Scientist: The target is a RidA family protein from Rhodoligotrophos, bound through a site made of loops. The starting binder is a nanobody, numbered sequentially.

Target: MTVQRVNPPTMMKPFGSYCQATRRGNIVATAGVAAIDKDGKIVGGNDIEAQTRATLDNLRYALESVGASLADVLKVTVFITDFANYKGFNKAFDEYFANNPPARATVRADLVLKELLIEIDAIAVVA

Starting binder: QVQLVESGGGLVQAGDSLRLSCAASGRTDGLKTMAWFRQAPGKEREFVAAILLEIDIEYYADSVRGRFTISKDNAKNTVNLRMNSLKSEDTAIYYCAADDSLLFDDEELWKKDAYWGQGTQVTVSS

Modelled complex:
């Protein structure tokens, strides 16, 4: 089996040697996604709920580009710049995952662009 | 609200080097990308090089890869283009551009929202 490597038009072109989504067989991985729209603009302002929603919309676009959905997600890794934002992140996250909660790690980390508050990646398996 | 001023153009011989500079002033803290484009006589403007300002990722057109280097000087809000091994086909007006998005090589999107300088002439004689 070969690896699918997809950059969907709903998301920004990668600015390095990576893809927004990969798939081999029934195993899917996404890039770390953030609150950046298809035109390369950072969206959501300094608002963790807005940035988390934009980030999770991008996660959904990446998953869908290789035939997966949020319900197929087994694991996410969450990088958040400030734990004061944890409650707001969690509130927005629940809107997407309350009925299908994935395994999750949440860690504090600086992100590559100063306006970004959160970045999320996922591993999914399609039946 | 952003002004871009190019400098460093001139007449040189094939094989020579030149260094172009672009100084940005005004409300620059929202800028994400700066780039160089060029336009030869009778041709459309074409992408040359770009740099993502926060993380120093550089992009080059195939025609200049290995010969040109883009870099930034954060202390002076300046982006430079070092042009080595110049050829007559590098003769053009070179334009600096800046944008608040992470797009780097799509001239059509750059035209809509980008800031542009006036250009500086580079002429390479054989």
């Amino acid at each position: 089996m070969t690896v699918q490597r997809v950059n969907p038009p709903t998301m920004m072109k990668p600015f390095g040697s990576y893809c927004q989504a990969t798939r081999r067989g029934n195993i899917v991985a996404t890039a770390g996604v953030a609150a950046i729209d298809k035109d390369g603009k950072i969206v959501g302002g300094n608002d963790i709920e807005a940035q988390t929603r934009a980030t999770l919309d991008n996660l959904r676009y990446a998953l869908e580009s290789v035939g997966a959905s949020l319900a197929d997600v087994l694991k996410v890794t969450v990088f958040i710049t400030d734990f004061a934002n944890y409650k707001g992140f969690n509130k927005a996250f629940d809107e997407y995952f309350a009925n299908n909660p994935p395994a999750r790690a949440t860690v504090r980390a600086d992100l590559v662009l100063k306006e970004l508050l959160i970045e999320i990646d996922a591993i999914a398996v399609v039946a | 609200q952003v002004q871009l001023v190019e400098s460093g153009g001139g007449l040189v011989q094939a094989g020579d080097s030149l260094r172009l500079s672009c100084a940005a002033s005004g409300r620059t803290d929202g800028l994400k990308t700066m780039a160089w484009f060029r336009q030869a006589p009778g041709k459309e403007r074409e992408f040359v090089a770009a740099i993502l300002l926060e993380i120093d990722i550089e992009y080059y057109a195939d025609s200049v890869r290995g010969r040109f280097t883009i870099s930034k000087d954060n202390a002076k809000n300046t982006v430079n283009l070092r042009m080595n091994s110049l050829k007559s086909e590098d003769t053009a007006i070179y334009y600096c551009a800046a944008d608040d998005s992470l797009l780097f090589d799509d001239e059509e999107l750059w035209k809509k929202d980008a800031y542009w300088g006036q250009g500086t002439q580079v002429t390479v004689s054989s």

Colleague: The site mixes hydrophobic residues, including Phe15, Ile36 and Leu113, with charged ones, including Asp39, Lys41 and Glu115. Structures and binding effects here, however plausible, are computed rather than measured.

Scientist: Each trial swaps binder residues in the parent, the best design so far. First come Asp29→Tyr, Ile55→Phe, Tyr59→Leu and Leu102→Lys. On the target, Asp29 hydrogen-bonds to Lys114, Ile55 and Tyr59 touch Phe15, and Leu102 nestles among Met12, Ile36, Gly40 and Leu113. Is binding tightened or loosened?

Colleague: Greatly loosened, the predictions suggest, with no reliable pose. Putting lysine's charge in a hydrophobic pocket may contribute.

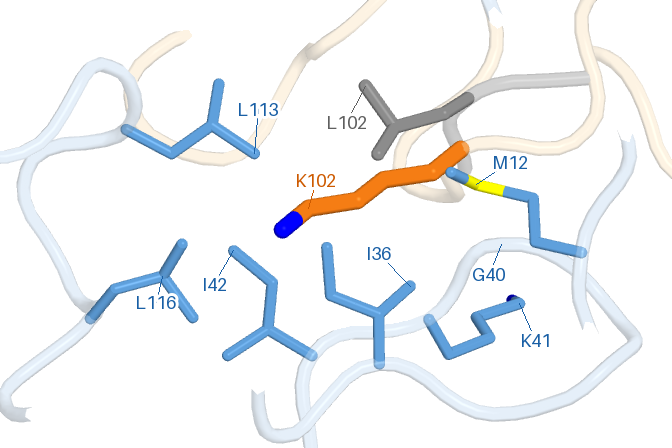
Leu102→Lys overlaid on the parent's pose near Met12, Ile36 and Leu113, with the old side chain gray, the new orange and the target blue. Here and below, any dashes link polar atoms that lie close in one sampled model; the text goes by what most predictions agree on, which may be fewer bonds.

Scientist: Next are Ile55→Trp, Ser101→Thr and Leu102→Phe, where Ser101 lies against target Gly40 and Lys41. Do they damage the interface?

Colleague: Yes, predicted binding suffers badly, and no placement is convincing. All three add bulk, perhaps too much.

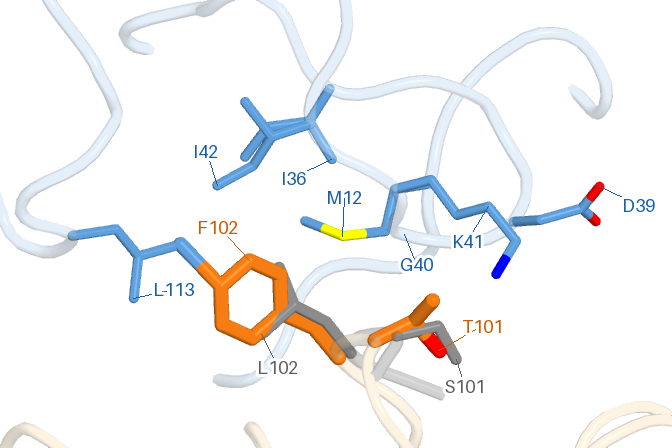
Leu102→Phe and Ser101→Thr near target Ile36, Gly40 and Lys41.

Scientist: Take Ile57→Asn, Asp100→Tyr, Ser101→His and Asp113→Glu. Asp100 salt-bridges target Lys41, which Asp113 grazes; Ile57 brushes Phe15. Does this enhance binding?

Colleague: No, computed binding drops sharply, leaving the pose uncertain. Removing Asp100's charge is one suspect.

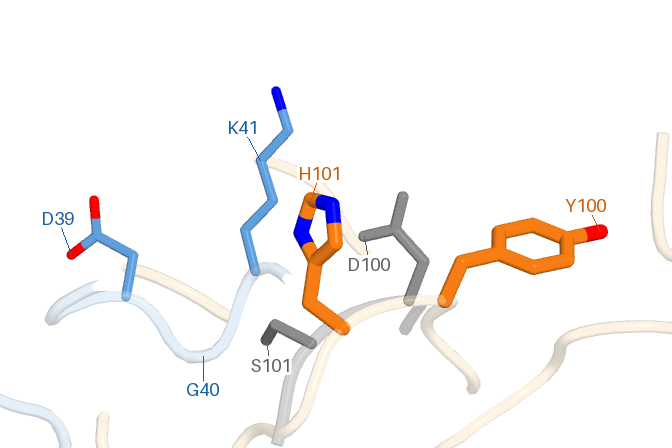
Ser101→His and Asp100→Tyr beside target Asp39, Gly40 and Lys41.

Scientist: What about Ile55→Leu, Leu103→Gln and Lys111→Arg? Ile55 touches target Phe15 and Val112, Leu103 touches Asp39, and Lys111 has no steady partner. Better binder or worse?

Colleague: Better, as modelled, and it becomes the parent. Leu55 keeps both contacts, while Gln103 adds a hydrogen bond to target Lys38's backbone. An amide may suit that polar edge, though no swap is isolated.

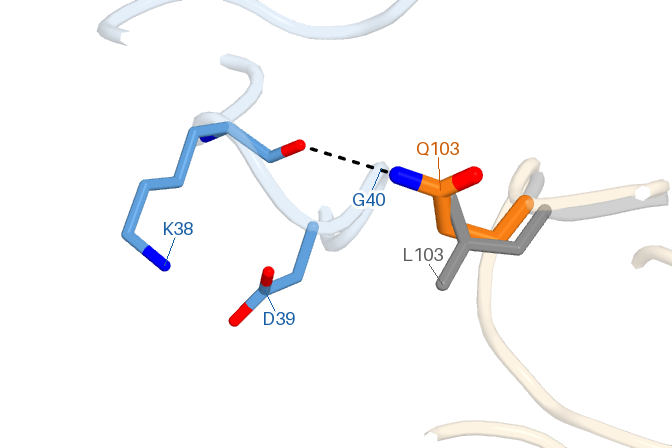
Leu103→Gln beside target Lys38, Asp39 and Gly40.

Scientist: Now Glu54→Val, Leu55→Ile and Phe104→Trp. Glu54 touches target Leu113 and hydrogen-bonds to Lys114's backbone, near Glu115; Phe104 meets Phe15. Does this outperform the parent?

Colleague: No, it is predicted to underperform. Trp104 reaches target Lys13 and Pro14, but Ile55 loses Val112, and valine's side chain cannot hydrogen-bond. Those losses may outweigh the gain.

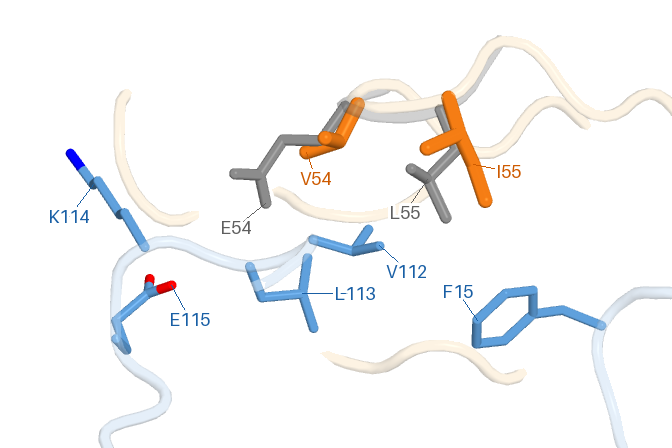
Glu54→Val and Leu55→Ile near target Phe15, Val112 and Lys114.

Scientist: With Glu54→Met, Phe104→Tyr and Leu109→Tyr, where Leu109 rests on target Asp39, is binding tightened or loosened?

Colleague: Loosened, by the look of the model. The tyrosines find extra contacts, but Met54 only skims target Leu113, and Leu102 loses Ile36. Position 54's missing hydrogen bond may matter again.

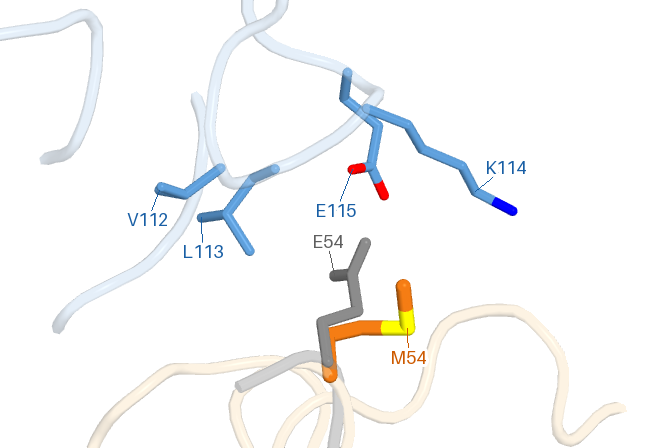
Glu54→Met beside target Leu113, Lys114 and Glu115.

Scientist: Do Glu54→Arg, Gln103→Leu and Phe104→Ala damage the interface? The old residues engage target Lys114, Lys38 and Phe15, respectively.

Colleague: Yes, predicted binding suffers severely, without a trustworthy pose. Arginine might pair with target Glu115, but could also repel Lys114.

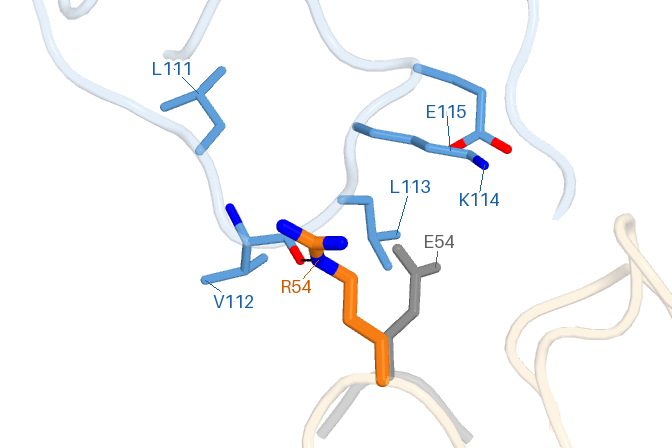
Glu54→Arg near target Leu113, Lys114 and Glu115.

Scientist: Consider Lys32→Leu, Glu54→Gln and Phe104→Pro. Lys32 salt-bridges target Glu115 but sits near Lys114. Do they enhance binding?

Colleague: Yes, in the prediction, making this the parent. Leu32 meets target Ile42, and Gln54 hydrogen-bonds to both Glu115 and Lys114's backbone. Pro104 has no steady contact, and Asp29 and Tyr59 lose hydrogen bonds. Relieving two like-charge pairings plausibly compensates.

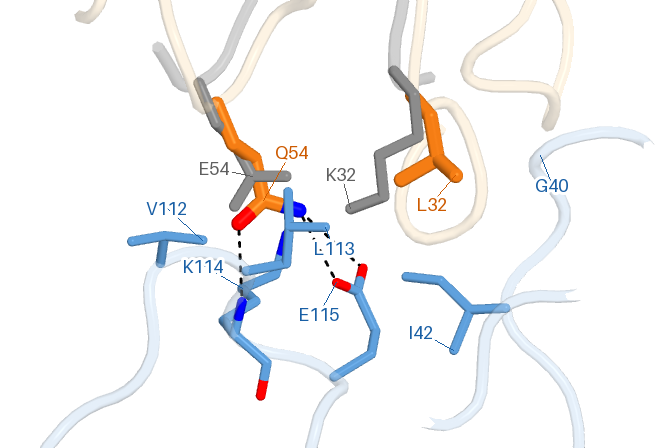
Glu54→Gln and Lys32→Leu near target Ile42, Lys114 and Glu115.

Scientist: Then Asp29→Leu, Leu52→Phe and Asp105→Glu. Asp29 grazes target Glu115, Leu52 touches Phe15, and Asp105 salt-bridges Lys13. Better or worse?

Colleague: Much worse, computationally. Phe52 still meets Phe15, but the salt bridge disappears and Leu102 loses packing against Ile36 and Gly40. Keeping a charge evidently need not keep its pairing.

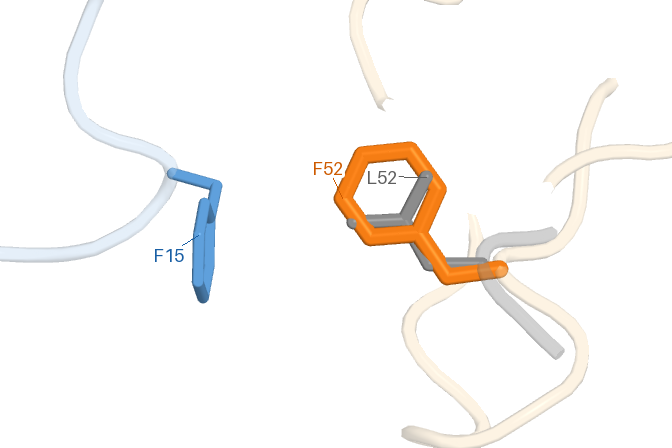
Leu52→Phe beside target Phe15.

Scientist: Take Gln54→Glu, Asp56→Gly, Gln103→Leu and Leu109→Ile. Gln54 bonds to target Glu115, Gln103 now to Lys13's backbone, and Leu109 touches Asp39; Asp56 has no steady partner. Does this outperform the parent?

Colleague: No, it falls far behind in the prediction. Glu54 salt-bridges target Lys114 but faces Glu115's like charge. Leu103 packs more widely without the hydrogen bond. Losing these amides may explain it.

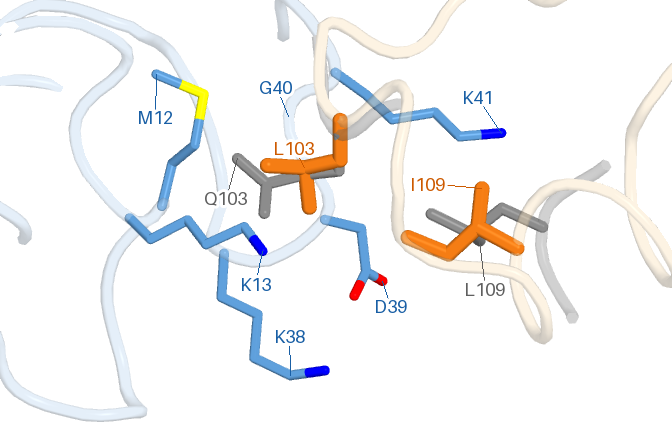
Gln103→Leu and Leu109→Ile near target Met12, Lys13 and Asp39.

Scientist: Next, Ile57→Thr, Ser101→Gly, Leu102→Tyr and Asp113→Asn. Ile57 touches target Phe15, Ser101 bonds to Asp39's backbone, Leu102 occupies its pocket, and Asp113 now salt-bridges Lys41. Tightened or loosened?

Colleague: Heavily loosened, as computed, with no dependable pose. Tyrosine may overfill the pocket, though the other swaps could also hurt.

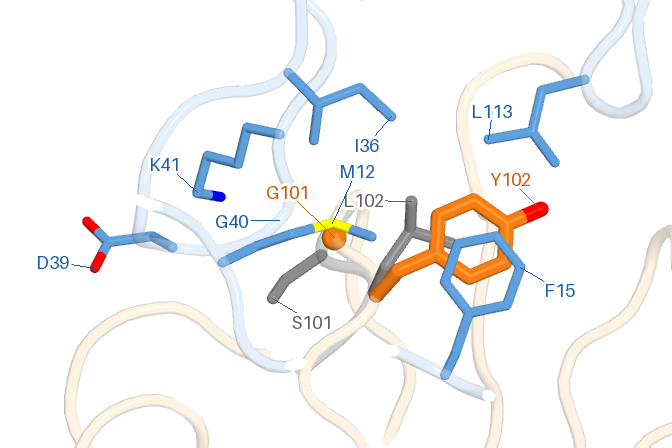
Leu102→Tyr and Ser101→Gly near target Met12, Ile36 and Asp39.

Scientist: Do Leu52→Ile, Asp99→Ile, Leu109→Ile and Lys112→Arg damage the interface? Leu52 touches target Phe15 and Leu109 touches Asp39; the others lack steady contacts.

Colleague: No, they are predicted to benefit binding, and are carried forward. Ile52 loses Phe15, Ile99 finds no steady partner, and Ile109 keeps Asp39. Arg112 salt-bridges Asp39 despite nearby Lys41, perhaps through its longer reach.

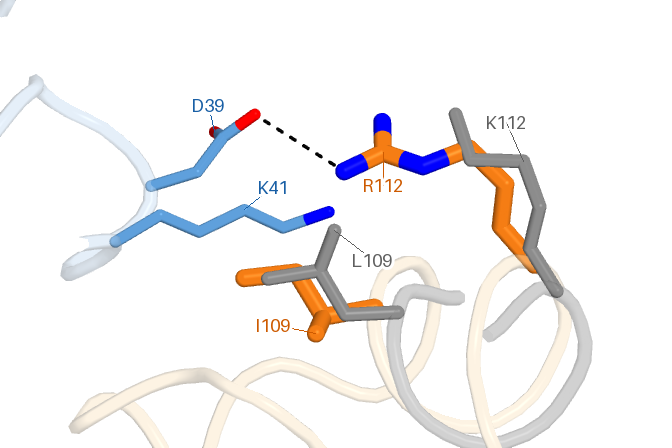
Leu109→Ile and Lys112→Arg beside target Asp39 and Lys41.

Scientist: Now Asp100→Glu, Ser101→Asn and Asp113→Asn. Both aspartates salt-bridge target Lys41, and Ser101 bonds to Asp39's backbone. Does this enhance binding?

Colleague: No, it reduces predicted binding. Asn101 keeps the hydrogen bond, but both salt bridges vanish, the likeliest cause.

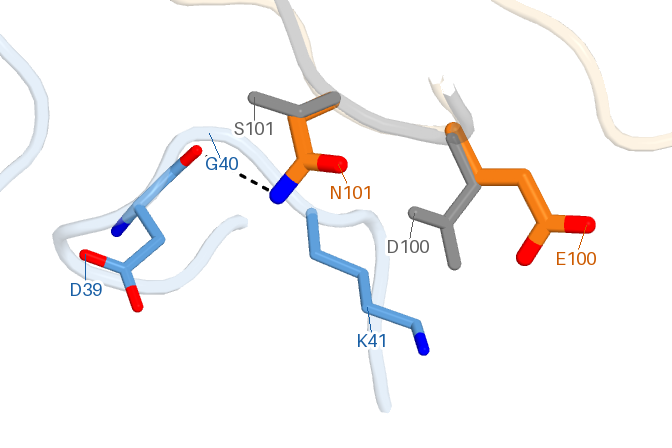
Ser101→Asn and Asp100→Glu beside target Asp39, Gly40 and Lys41.

Scientist: And Thr33→Ser, Ile99→Gln and Ile109→Leu? Only Ile109 steadily touches the target, at Asp39. Better or worse?

Colleague: Neither; predicted binding stays comparable, and the parent stands. Leu109 keeps that contact and the other two remain disengaged, suggesting tolerant positions.

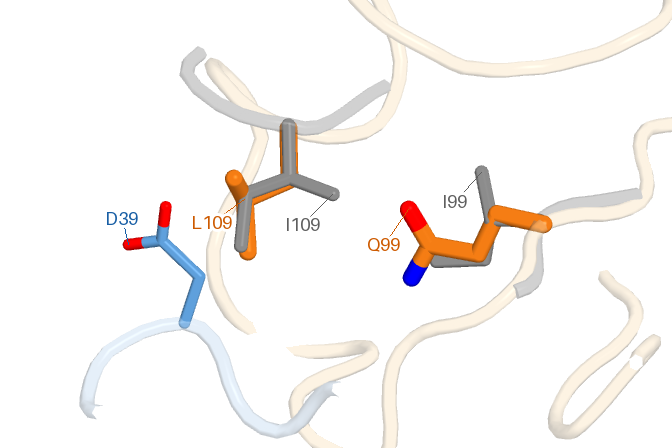
Ile109→Leu and Ile99→Gln, with target Asp39.

Scientist: Take Leu55→Phe, Arg112→Lys and Asp113→Asn. Leu55 touches target Phe15, Val112 and Leu113, while the others salt-bridge Asp39 and Lys41. Does this outperform the parent?

Colleague: No, it is expected to underperform badly. Phe55 keeps all three neighbors, but both salt bridges go, which probably contributes.

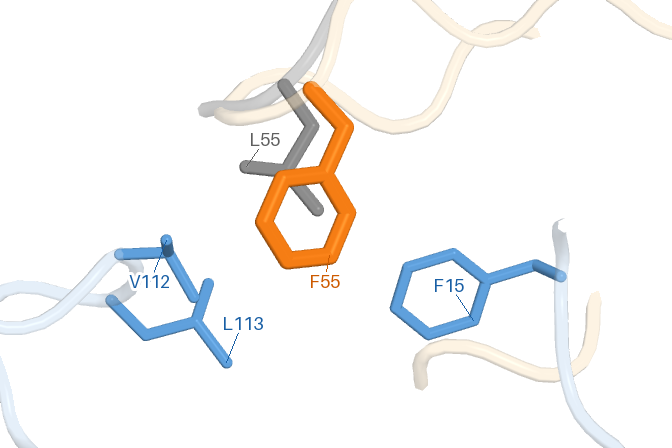
Leu55→Phe against target Phe15, Val112 and Leu113.

Scientist: Which design is best overall?

Colleague: The parent from the trial that introduced Arg112. It is predicted to bind far better than the start, with a confidently modelled interface.

Final binder: QVQLVESGGGLVQAGDSLRLSCAASGRTDGLLTMAWFRQAPGKEREFVAAIILQLDIEYYADSVRGRFTISKDNAKNTVNLRMNSLKSEDTAIYYCAAIDSLQPDDEEIWRRDAYWGQGTQVTVSS

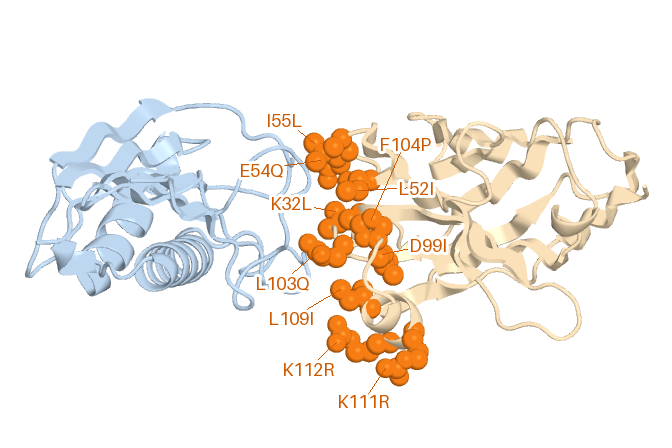
The final complex, with the target pale blue, the binder pale orange and side chains changed from the start as orange spheres.

Scientist: So what does this target want?

Colleague: The predictions favor aliphatic side chains on its hydrophobic patches: binder Leu102 among Met12, Ile36 and Leu113, Leu55 and Ile57 on Phe15, and Leu32 on Ile42. They favor neutral hydrogen bonders at the edges: Gln54 by target Lys114 and Glu115, Gln103 by Lys13, and Ser101 by Asp39. They also favor matched charges: binder Asp100 and Asp113 with Lys41, Asp105 with Lys13, and Arg112 with Asp39.

They disfavor aromatics at binder positions 55 and 102, charged or hydrophobic replacements for Gln54, and even conservative changes to the salt bridges. Because swaps come in groups, each preference remains an inference.